# Fitting an antibody to the strands and helices of a fungal DRBM protein

The chemical problem at this site is that charged and aromatic groups sit side by side. The target, a DRBM domain-containing protein from Agaricomycetidae, exposes arginine, glutamate, tryptophan and tyrosine along its strands, with more basic residues on neighboring helices. A binder has to cover the rings while leaving the charges either paired or in water.

Target sequence: MSSLNHPRTLLNNALQPMYGAAVHDHVRWEVYSQGPSNATTWYATIYIDDQNFGYASAPTRGAAQDAAAQQAYEHLKREKSTQSDL

Starting antibody Fv: VH: QVQLVQSGAEVKKPGSSVKVSCKASGYNFDVRSMSWVRQAPGQGLEYLGIIYITHDYTNYNEKFKGRVTITADKSTSTAYMELSSLRSEDTAVYYCARPDNSSKDPGAGMDVWGQGTMVTVSS VL: DVVMTQSPLSLPVTLGQPASISCRSSQSLVDDDGNNYLYWFQQRPGQSPRRLIYKASNRDSGVPDRFSGSGSGTDFTLKISRVEAEDVGVYYCMQDVQPPFTFGQGTKLEIK

Modelled complex:
Amino acid sequence: MSSLNHPRTLLNNALQPMYGAAVHDHVRWEVYSQGPSNATTWYATIYIDDQNFGYASAPTRGAAQDAAAQQAYEHLKREKSTQSDL
Amino acid sequence: QVQLVQSGAEVKKPGSSVKVSCKASGYNFDVRSMSWVRQAPGQGLEYLGIIYITHDYTNYNEKFKGRVTITADKSTSTAYMELSSLRSEDTAVYYCARPDNSSKDPGAGMDVWGQGTMVTVSS
Amino acid sequence: DVVMTQSPLSLPVTLGQPASISCRSSQSLVDDDGNNYLYWFQQRPGQSPRRLIYKASNRDSGVPDRFSGSGSGTDFTLKISRVEAEDVGVYYCMQDVQPPFTFGQGTKLEIK
């Protein structure tokens, strides 16, 4: 059983040191669905400063956003790790 | 300031096509989306479709499928809506509108609207 | 398609008095994270629509605090606590839970 917190909360917390109260000005979503109403697939892309940081799909809007946010969080972790290896 | 400026009014005959332009300024057009909505005289608002410009993906209201084409030109920051096989009931003001897509509201709730383009279809 | 039904369709109101507009959807507008994807737009005479409320109850930037949205599921309300002359126009609700996105018929607010 996963003990992970909410991925969007994790991402927001990771962005606070970088942007503070301005996090909302730097984060944007593109969320859309495809397929009939009984077999809908949702797609979510999260952009940070207009760069794609995560792209995922899921049966629901919230699940797609959570998956994309998790990818963005992992992306930020890799970038911080690379910077500290100087 | 964010601005959407549409092309001028058009008068068309039944069976023809119309292509309305929507030029965006004041934001990064290339990574946003654009919706199209129409309003017949004295009537309410009706959704036509949307383009997700980064993905070059469109989704259309099935009512208009086969007659509506939505495109975007990144080099000019301009979105287009083309409606073919025009009928008199297509007489309306056509609006482009930008979905919010912010972290506050990732949905298609349109926060910026163009001025509208009147399209009149008459014999 | 999700059908959006507004009432009343015509709303004459005395300046300074409250106004209330109802919007009802044919199915729930709640997504899996508990948000209601319901929007309110204002269209003043001769103008393009303007967003007032997003996600049922959140006031857009620059919208006066006399406007408030409430409701959940299938029943939603837009309230104006004290109507001003500039509030004349047509008000639309819209759903964004299931494509095609659909609007209510509109409520025309007039000063009597």
């Amino acid at each position: 059983m996963s003990s992970l917190n909410h991925p969007r909360t994790l991402l927001n917390n990771a962005l606070q040191p970088m942007y503070g109260a301005a996090v909302h000005d730097h984060v944007r979503w593109e969320v859309y669905s495809q397929g009939p109403s009984n077999a809908t697939t949702w797609y979510a892309t999260i952009y940070i400063d207009d760069q794609n940081f995560g792209y995922a799909s899921a049966p629901t809007r919230g699940a797609a956003q959570d998956a994309a946010a998790q990818q963005a969080y992992e992306h930020l972790k890799r970038e911080k790790s690379t910077q500290s290896d100087l | 300031q964010v601005q959407l400026v549409q092309s001028g009014a058009e008068v068309k005959k039944p069976g023809s096509s119309v292509k309305v332009s929507c030029k965006a300024s004041g934001y990064n057009f290339d990574v946003r989306s654009m919706s199209w909505v129409r309003q017949a005289p004295g009537q309410g608002l009706e959704y036509l479709g949307i383009i997700y410009i980064t993905h070059d993906y469109t989704n259309y209201n099935e009512k208009f499928k086969g007659r509506v084409t939505i495109t975007a030109d990144k080099s000019t920051s301009t979105a287009y809506m083309e409606l073919s096989s025009l009928r008199s009931e297509d007489t309306a003001v056509y609006y482009c509108a930008r979905p919010d897509n912010s972290s506050k509201d990732p949905g298609a709730g349109m926060d910026v609207w163009g001025q509208g383009t009147m399209v009149t279809v008459s014999s | 398609d999700v059908v959006m039904t507004q009432s009343p369709l015509s709303l004459p109101v005395t300046l300074g008095q409250p106004a209330s507009i109802s919007c009802r959807s044919s199915q729930s507008l709640v997504d899996d994270d508990g948000n209601n994807y319901l929007y309110w737009f204002q269209q003043r005479p001769g103008q393009s629509p303007r967003r007032l409320i997003y996600k049922a109850s959140n006031r857009d930037s620059g919208v006066p605090d006399r406007f408030s949205g409430s409701g959940s599921g299938t029943d939603f309300t837009l309230k104006i606590s004290r109507v001003e002359a500039e509030d004349v126009g047509v008000y639309y609700c819209m759903q964004d839970v299931q494509p095609p996105f659909t609007f209510g018929q509109g409520t025309k607010l007039e000063i009597k």

All structures and binding effects described here are computed, not measured. H: and L: mark the antibody's heavy and light chains, and residues without a prefix belong to the target. Numbering runs sequentially along each chain. Each trial is built on and compared with the current lead, initially the starting Fv.

## Trial 1: L:D96E

L:Asp96 in CDR-L3 holds target Arg61 through a salt bridge and a backbone hydrogen bond. Lengthening it to glutamate is predicted to leave binding about the same, so aspartate stays. L:Glu96 makes no lasting target contact, which suggests that the original pairing adds little net stability, as is common for salt bridges that compete with water.

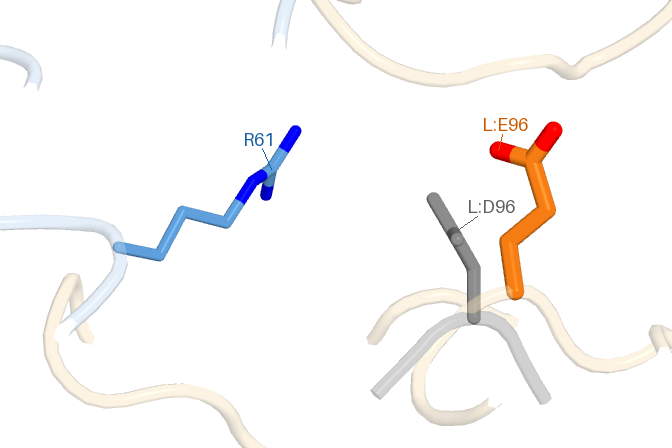
L:D96E beside target Arg61, with the old side chain in gray, the new one in orange and the target in blue. Dashes in these pictures mark polar contacts in a single prediction; the text counts only contacts that most of the models share.

## Trial 2: H:S103M

In CDR-H3, H:Ser103 hydrogen-bonds to target His24 and rests against Val27. Methionine here is computed to be unfavorable and is dropped. It touches His24 and Val27 and reaches Asn12, but gives up the hydrogen bond. A long, flexible chain may cost more to accommodate than the extra contact repays.

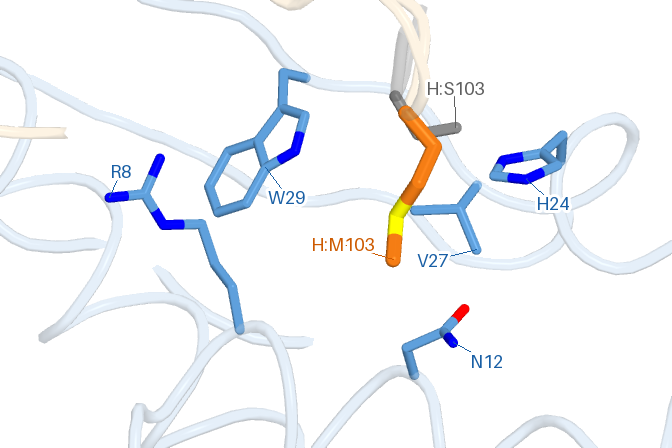
H:S103M with target Arg8, Asn12, His24, Val27 and Trp29.

## Trial 3: H:S103A

Alanine removes just the hydroxyl of H:Ser103, the group that bonds to target His24. The change is computed to be neutral, and the current lead keeps serine. H:Ala103 still lies against His24 and Val27. The hydrogen bond therefore looks dispensable, pointing to bulk as methionine's likelier problem.

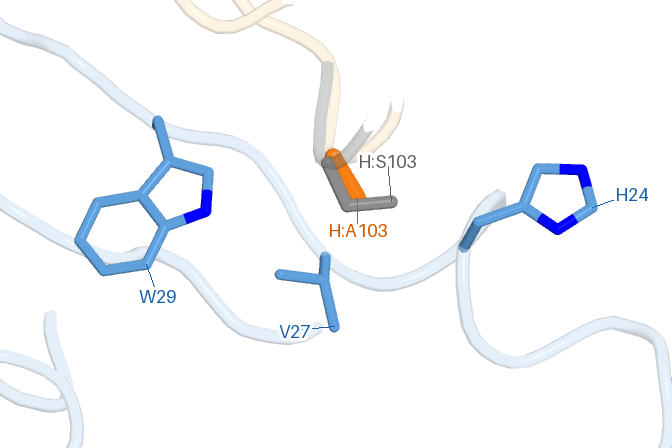
H:S103A with target His24, Val27 and Trp29.

## Trial 4: L:D32Y

L:Asp32 in CDR-L1 sits against target Thr60, hydrogen-bonding to it and to the backbone of Gly62. Tyrosine is predicted to diminish binding, so aspartate remains. The ring lies over Gly62 and Ala63 with neither hydrogen bond. Elsewhere, L:Asp33 settles against Arg8 and H:His55 leaves Tyr55. A small hydrogen-bond acceptor seems to suit the start of this helix better than a broad ring.

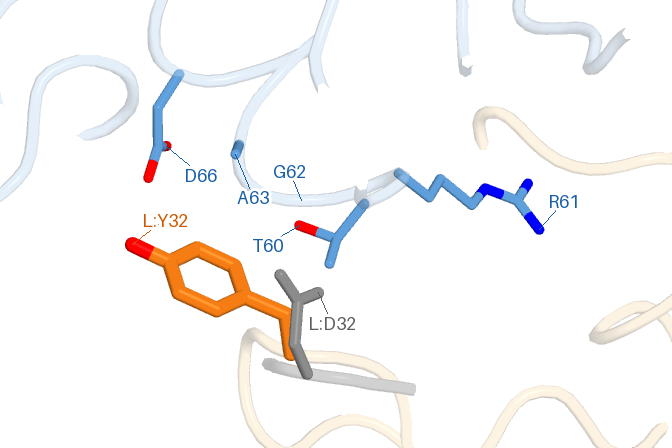
L:D32Y near target Thr60, Arg61, Gly62, Ala63 and Asp66.

## Trial 5: H:Y52R

H:Tyr52 in CDR-H2 covers target Glu30 and Tyr32 on a strand. Arginine in its place is computed to be strongly unfavorable and is discarded. The prediction yields no reliable arrangement for this variant, so there are no new contacts to explain the result. A nearby glutamate is evidently no guarantee that a positive charge will help.

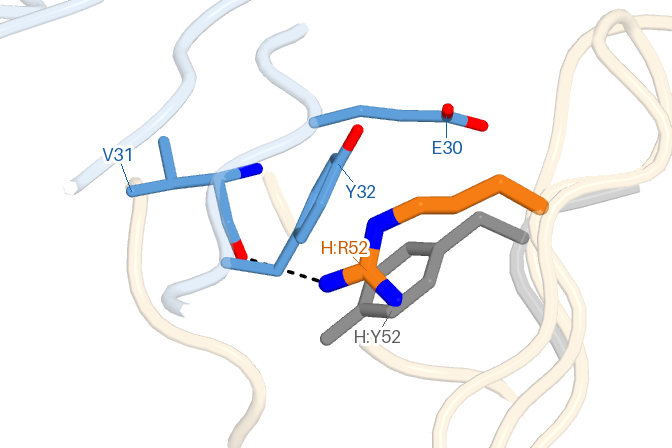
H:Y52R with target Glu30, Val31 and Tyr32.

## Trial 6: H:V31I

H:Val31 in CDR-H1 touches target Asp50, and its backbone hydrogen-bonds to Arg28. Isoleucine, one carbon larger, is predicted to boost binding and joins the current lead. H:Ile31 keeps Asp50 and also reaches Tyr47, although the bond to Arg28 and the salt bridge from L:Asp33 to Arg8 disappear. Added nonpolar contact with the tyrosine ring plausibly outweighs those losses.

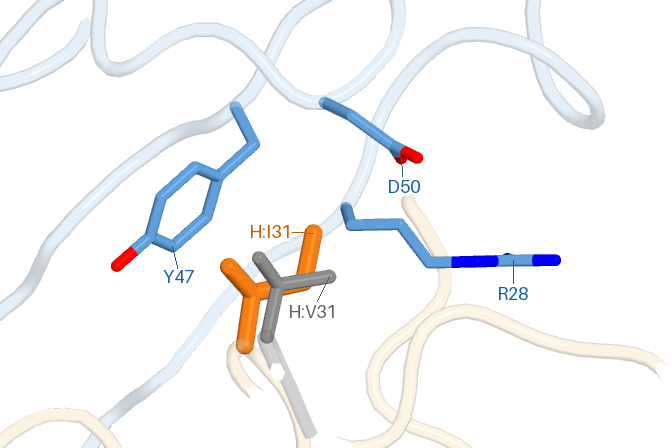
H:V31I among target Arg28, Tyr47 and Asp50.

## Trial 7: H:Y57P

In the current lead, H:Tyr57 of CDR-H2 lies along target Tyr32 and Gln34 and hydrogen-bonds to the Ser33 backbone. Proline is computed to be unfavorable, and tyrosine stays. H:Pro57 touches only Tyr32. H:Asn59 picks up a bond to the Ser33 backbone, but H:His55 loses its bond to Glu30 and its contact with Tyr32. Proline probably both covers less surface and disturbs the loop.

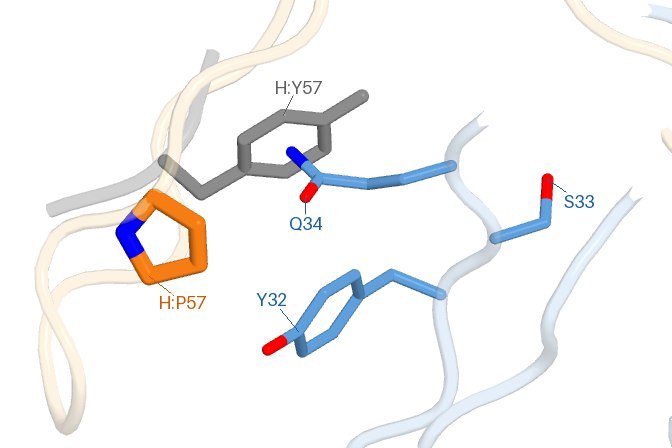
H:Y57P beside target Tyr32, Ser33 and Gln34.

## Trial 8: H:I31K

Lysine puts a charge where H:Ile31 meets target Tyr47 and Asp50. The change is predicted to diminish binding and is not kept. H:Lys31 regains the backbone bond to Arg28 but loses both of isoleucine's contacts and forms no salt bridge with Asp50. H:Thr54 and H:His55 also lose their hydrogen bonds to Tyr47 and Thr45, respectively. Light-chain gains at Arg8 and Gly62 apparently cannot replace the packing here.

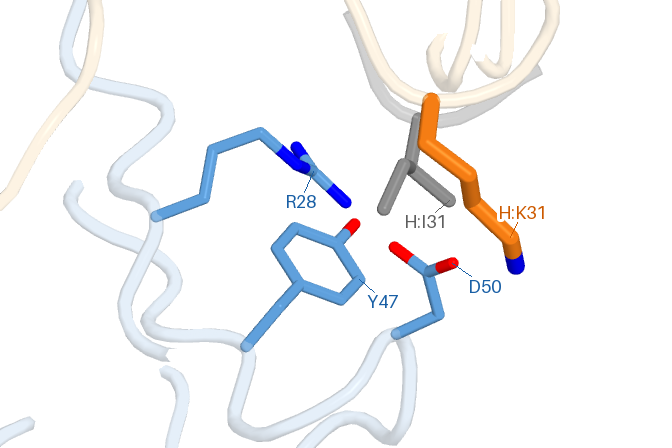
H:I31K with target Arg28, Tyr47 and Asp50.

## Trial 9: H:I31Y

Tyrosine offers a ring to the neighbors of H:Ile31, target Tyr47 and Asp50. It is computed to be unfavorable, leaving isoleucine in place. H:Tyr31 touches both and restores the backbone bond to Arg28, and the light chain gains contacts, yet H:Thr54 loses its hydrogen bond to Tyr47. Lysine breaks that bond too, so longer side chains may disrupt the neighboring fit of CDR-H2.

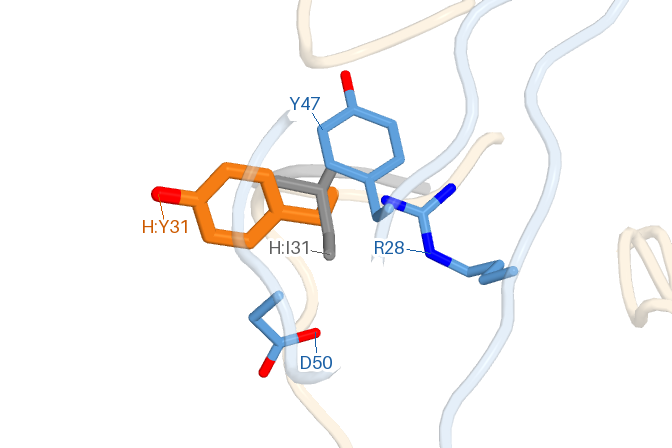
H:I31Y with target Arg28, Tyr47 and Asp50.

## Trial 10: H:K104R

H:Lys104 in CDR-H3 leans on target His24. Swapping it for arginine is predicted to boost binding, and the change is carried forward with H:V31I. H:Arg104 touches the same histidine, so the contacts alone do not explain the gain. Its flat guanidinium group may lie better against the imidazole ring.

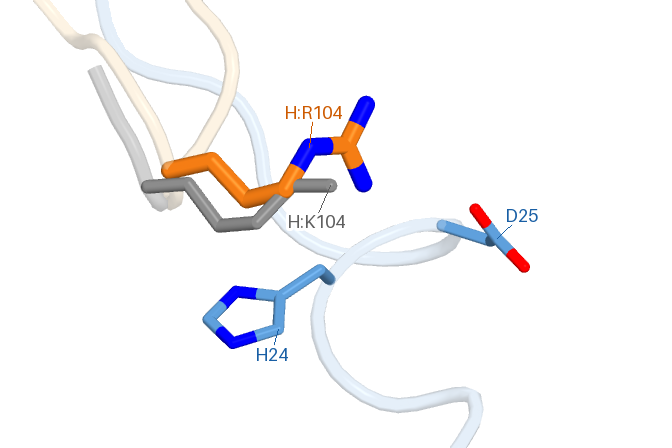
H:K104R near target His24 and Asp25.

## Trial 11: H:R32E

H:Arg32 in CDR-H1 rests against target Arg28, placing two positive charges close together. Reversing the charge with glutamate is computed to be unfavorable, so arginine stays. H:Glu32 does form a salt bridge with Arg28, but H:Arg98 now lies near that same positive charge. In CDR-H3, the hydrogen bond to His24 passes from H:Ser103 to H:Arg104, and H:Pro106 leaves Gln65. The repulsion may simply have moved, at the price of useful packing.

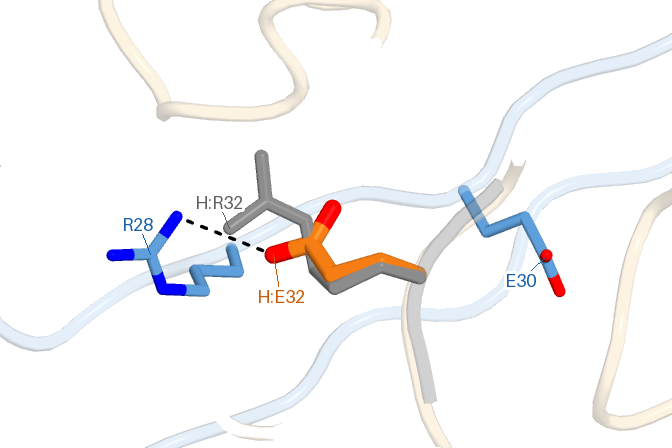
H:R32E with target Arg28 and Glu30.

## Trial 12: H:N101V

H:Asn101 in CDR-H3 lies against target Trp29, and their backbones share a hydrogen bond. Valine is predicted to diminish binding and is set aside. H:Val101 preserves both interactions and adds contact with Arg28, but H:Asn28 loses its hydrogen bond and packing with Asp50. The cost may therefore be indirect, with the branched side chain shifting how CDR-H1 sits.

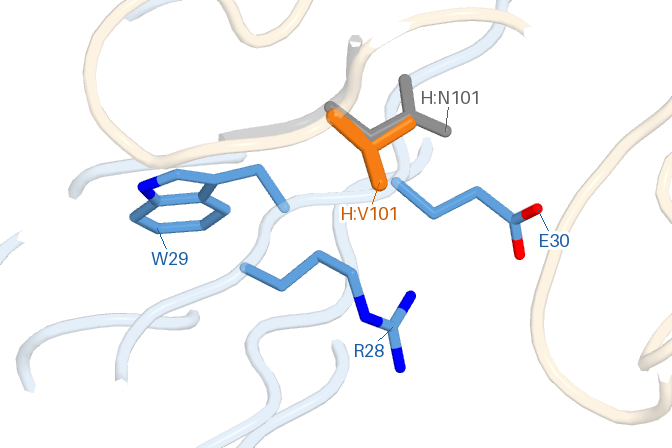
H:N101V beside target Arg28, Trp29 and Glu30.

## Trial 13: H:Y52L

Leucine replaces the ring of H:Tyr52, over target Glu30 and Tyr32, with an aliphatic group. This is predicted to diminish binding sharply, and tyrosine is retained. H:Leu52 still touches both residues, while H:His55 loses contact with Tyr32. So modest a difference hardly explains so large a penalty, though the flat ring may help organize the surrounding loop.

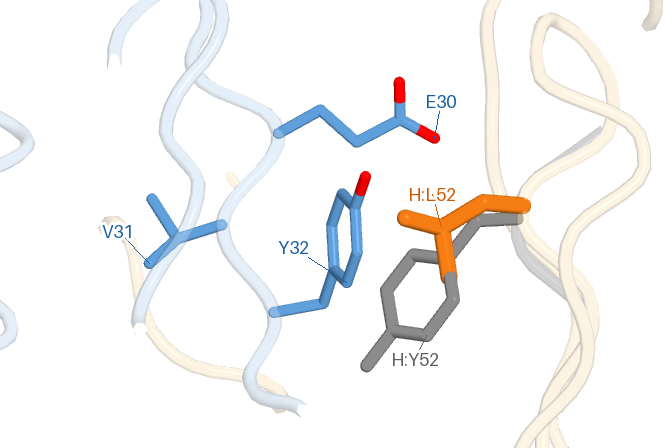
H:Y52L with target Glu30, Val31 and Tyr32.

## Trial 14: H:Y52N

Asparagine puts a short, polar side chain where H:Tyr52 spans target Glu30 and Tyr32. It is computed to be highly unfavorable and is dropped. H:Asn52 reaches only Tyr32. Glu30 trades its hydrogen bond with H:His55 for bonds to H:Ser33 and a salt bridge to H:Arg32, while CDR-H1 loses packing against Arg28 and Asp50. With charged, aliphatic and polar replacements all faring badly, tyrosine's particular shape probably matters.

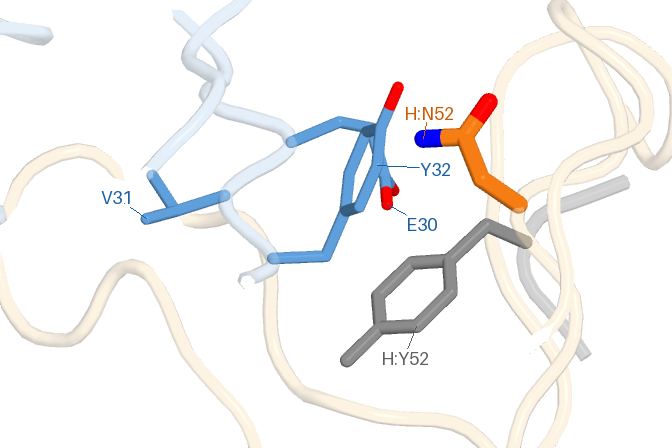
H:Y52N with target Glu30, Val31 and Tyr32.

## Trial 15: L:Y37W

L:Tyr37 in CDR-L1 lies against target Arg61. Enlarging it to tryptophan is computed to be favorable, and it enters the current lead. L:Trp37 keeps that contact, while L:Asp31 loses its salt bridge and packing with Arg61 and H:Pro106 leaves Gln65. No new partner accounts for the gain, but the larger indole may give a better cation–π interaction with the arginine.

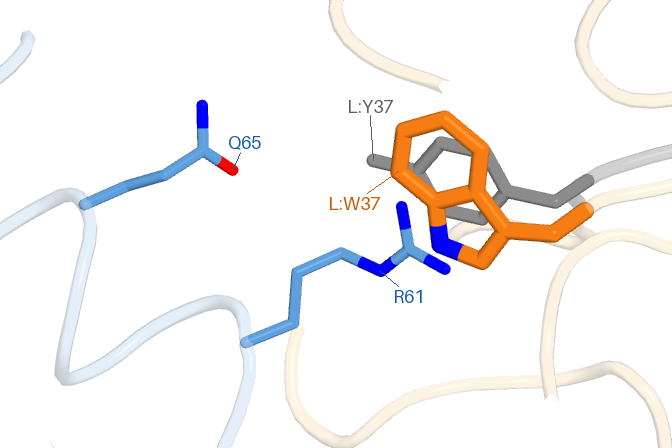
L:Y37W beside target Arg61 and Gln65.

## The resulting design

The best design overall carries H:V31I/H:K104R/L:Y37W, a combination predicted to boost binding greatly over the starting Fv.

Final sequence: VH: QVQLVQSGAEVKKPGSSVKVSCKASGYNFDIRSMSWVRQAPGQGLEYLGIIYITHDYTNYNEKFKGRVTITADKSTSTAYMELSSLRSEDTAVYYCARPDNSSRDPGAGMDVWGQGTMVTVSS VL: DVVMTQSPLSLPVTLGQPASISCRSSQSLVDDDGNNWLYWFQQRPGQSPRRLIYKASNRDSGVPDRFSGSGSGTDFTLKISRVEAEDVGVYYCMQDVQPPFTFGQGTKLEIK

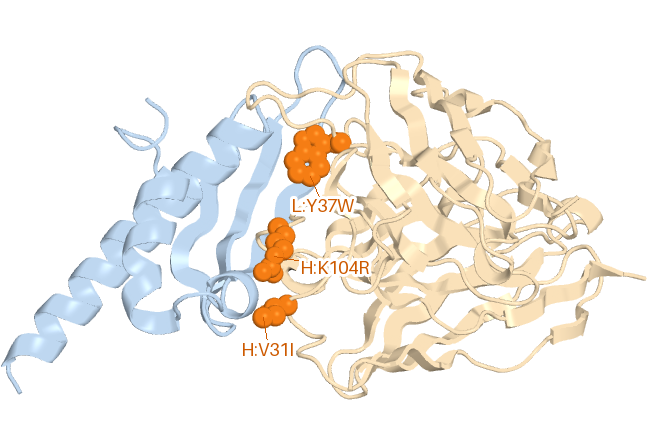
The whole final complex, with the target in pale blue, the antibody in pale orange and the side chains of H:V31I/H:K104R/L:Y37W as orange spheres.

## What this target wants from a binder

The predictions favor aromatic cover for the target's strands. H:Tyr52, over Glu30 and Tyr32, is the most sensitive position tested. H:Tyr57 extends that cover, and H:Thr54 and H:His55, never changed themselves, supply contacts that several unfavorable variants lose.

Around this center, the predictions favor slightly larger residues of the same chemical class: a branched aliphatic isoleucine at H:31 against Tyr47, arginine at H:104 against His24, and tryptophan at L:37 against Arg61. They also favor keeping a small residue at H:103, asparagine at H:101 beside Trp29, and aspartate at L:32 beside Thr60.

The changes to avoid, by the same predictions, are removing the CDR-H2 tyrosines and putting long or bulky side chains at H:31, H:103 or L:32. Charge matching alone is a poor guide here: arginine near Glu30, lysine near Asp50 and glutamate near Arg28 are all computed to be unfavorable where they replace a residue that already packs against the target.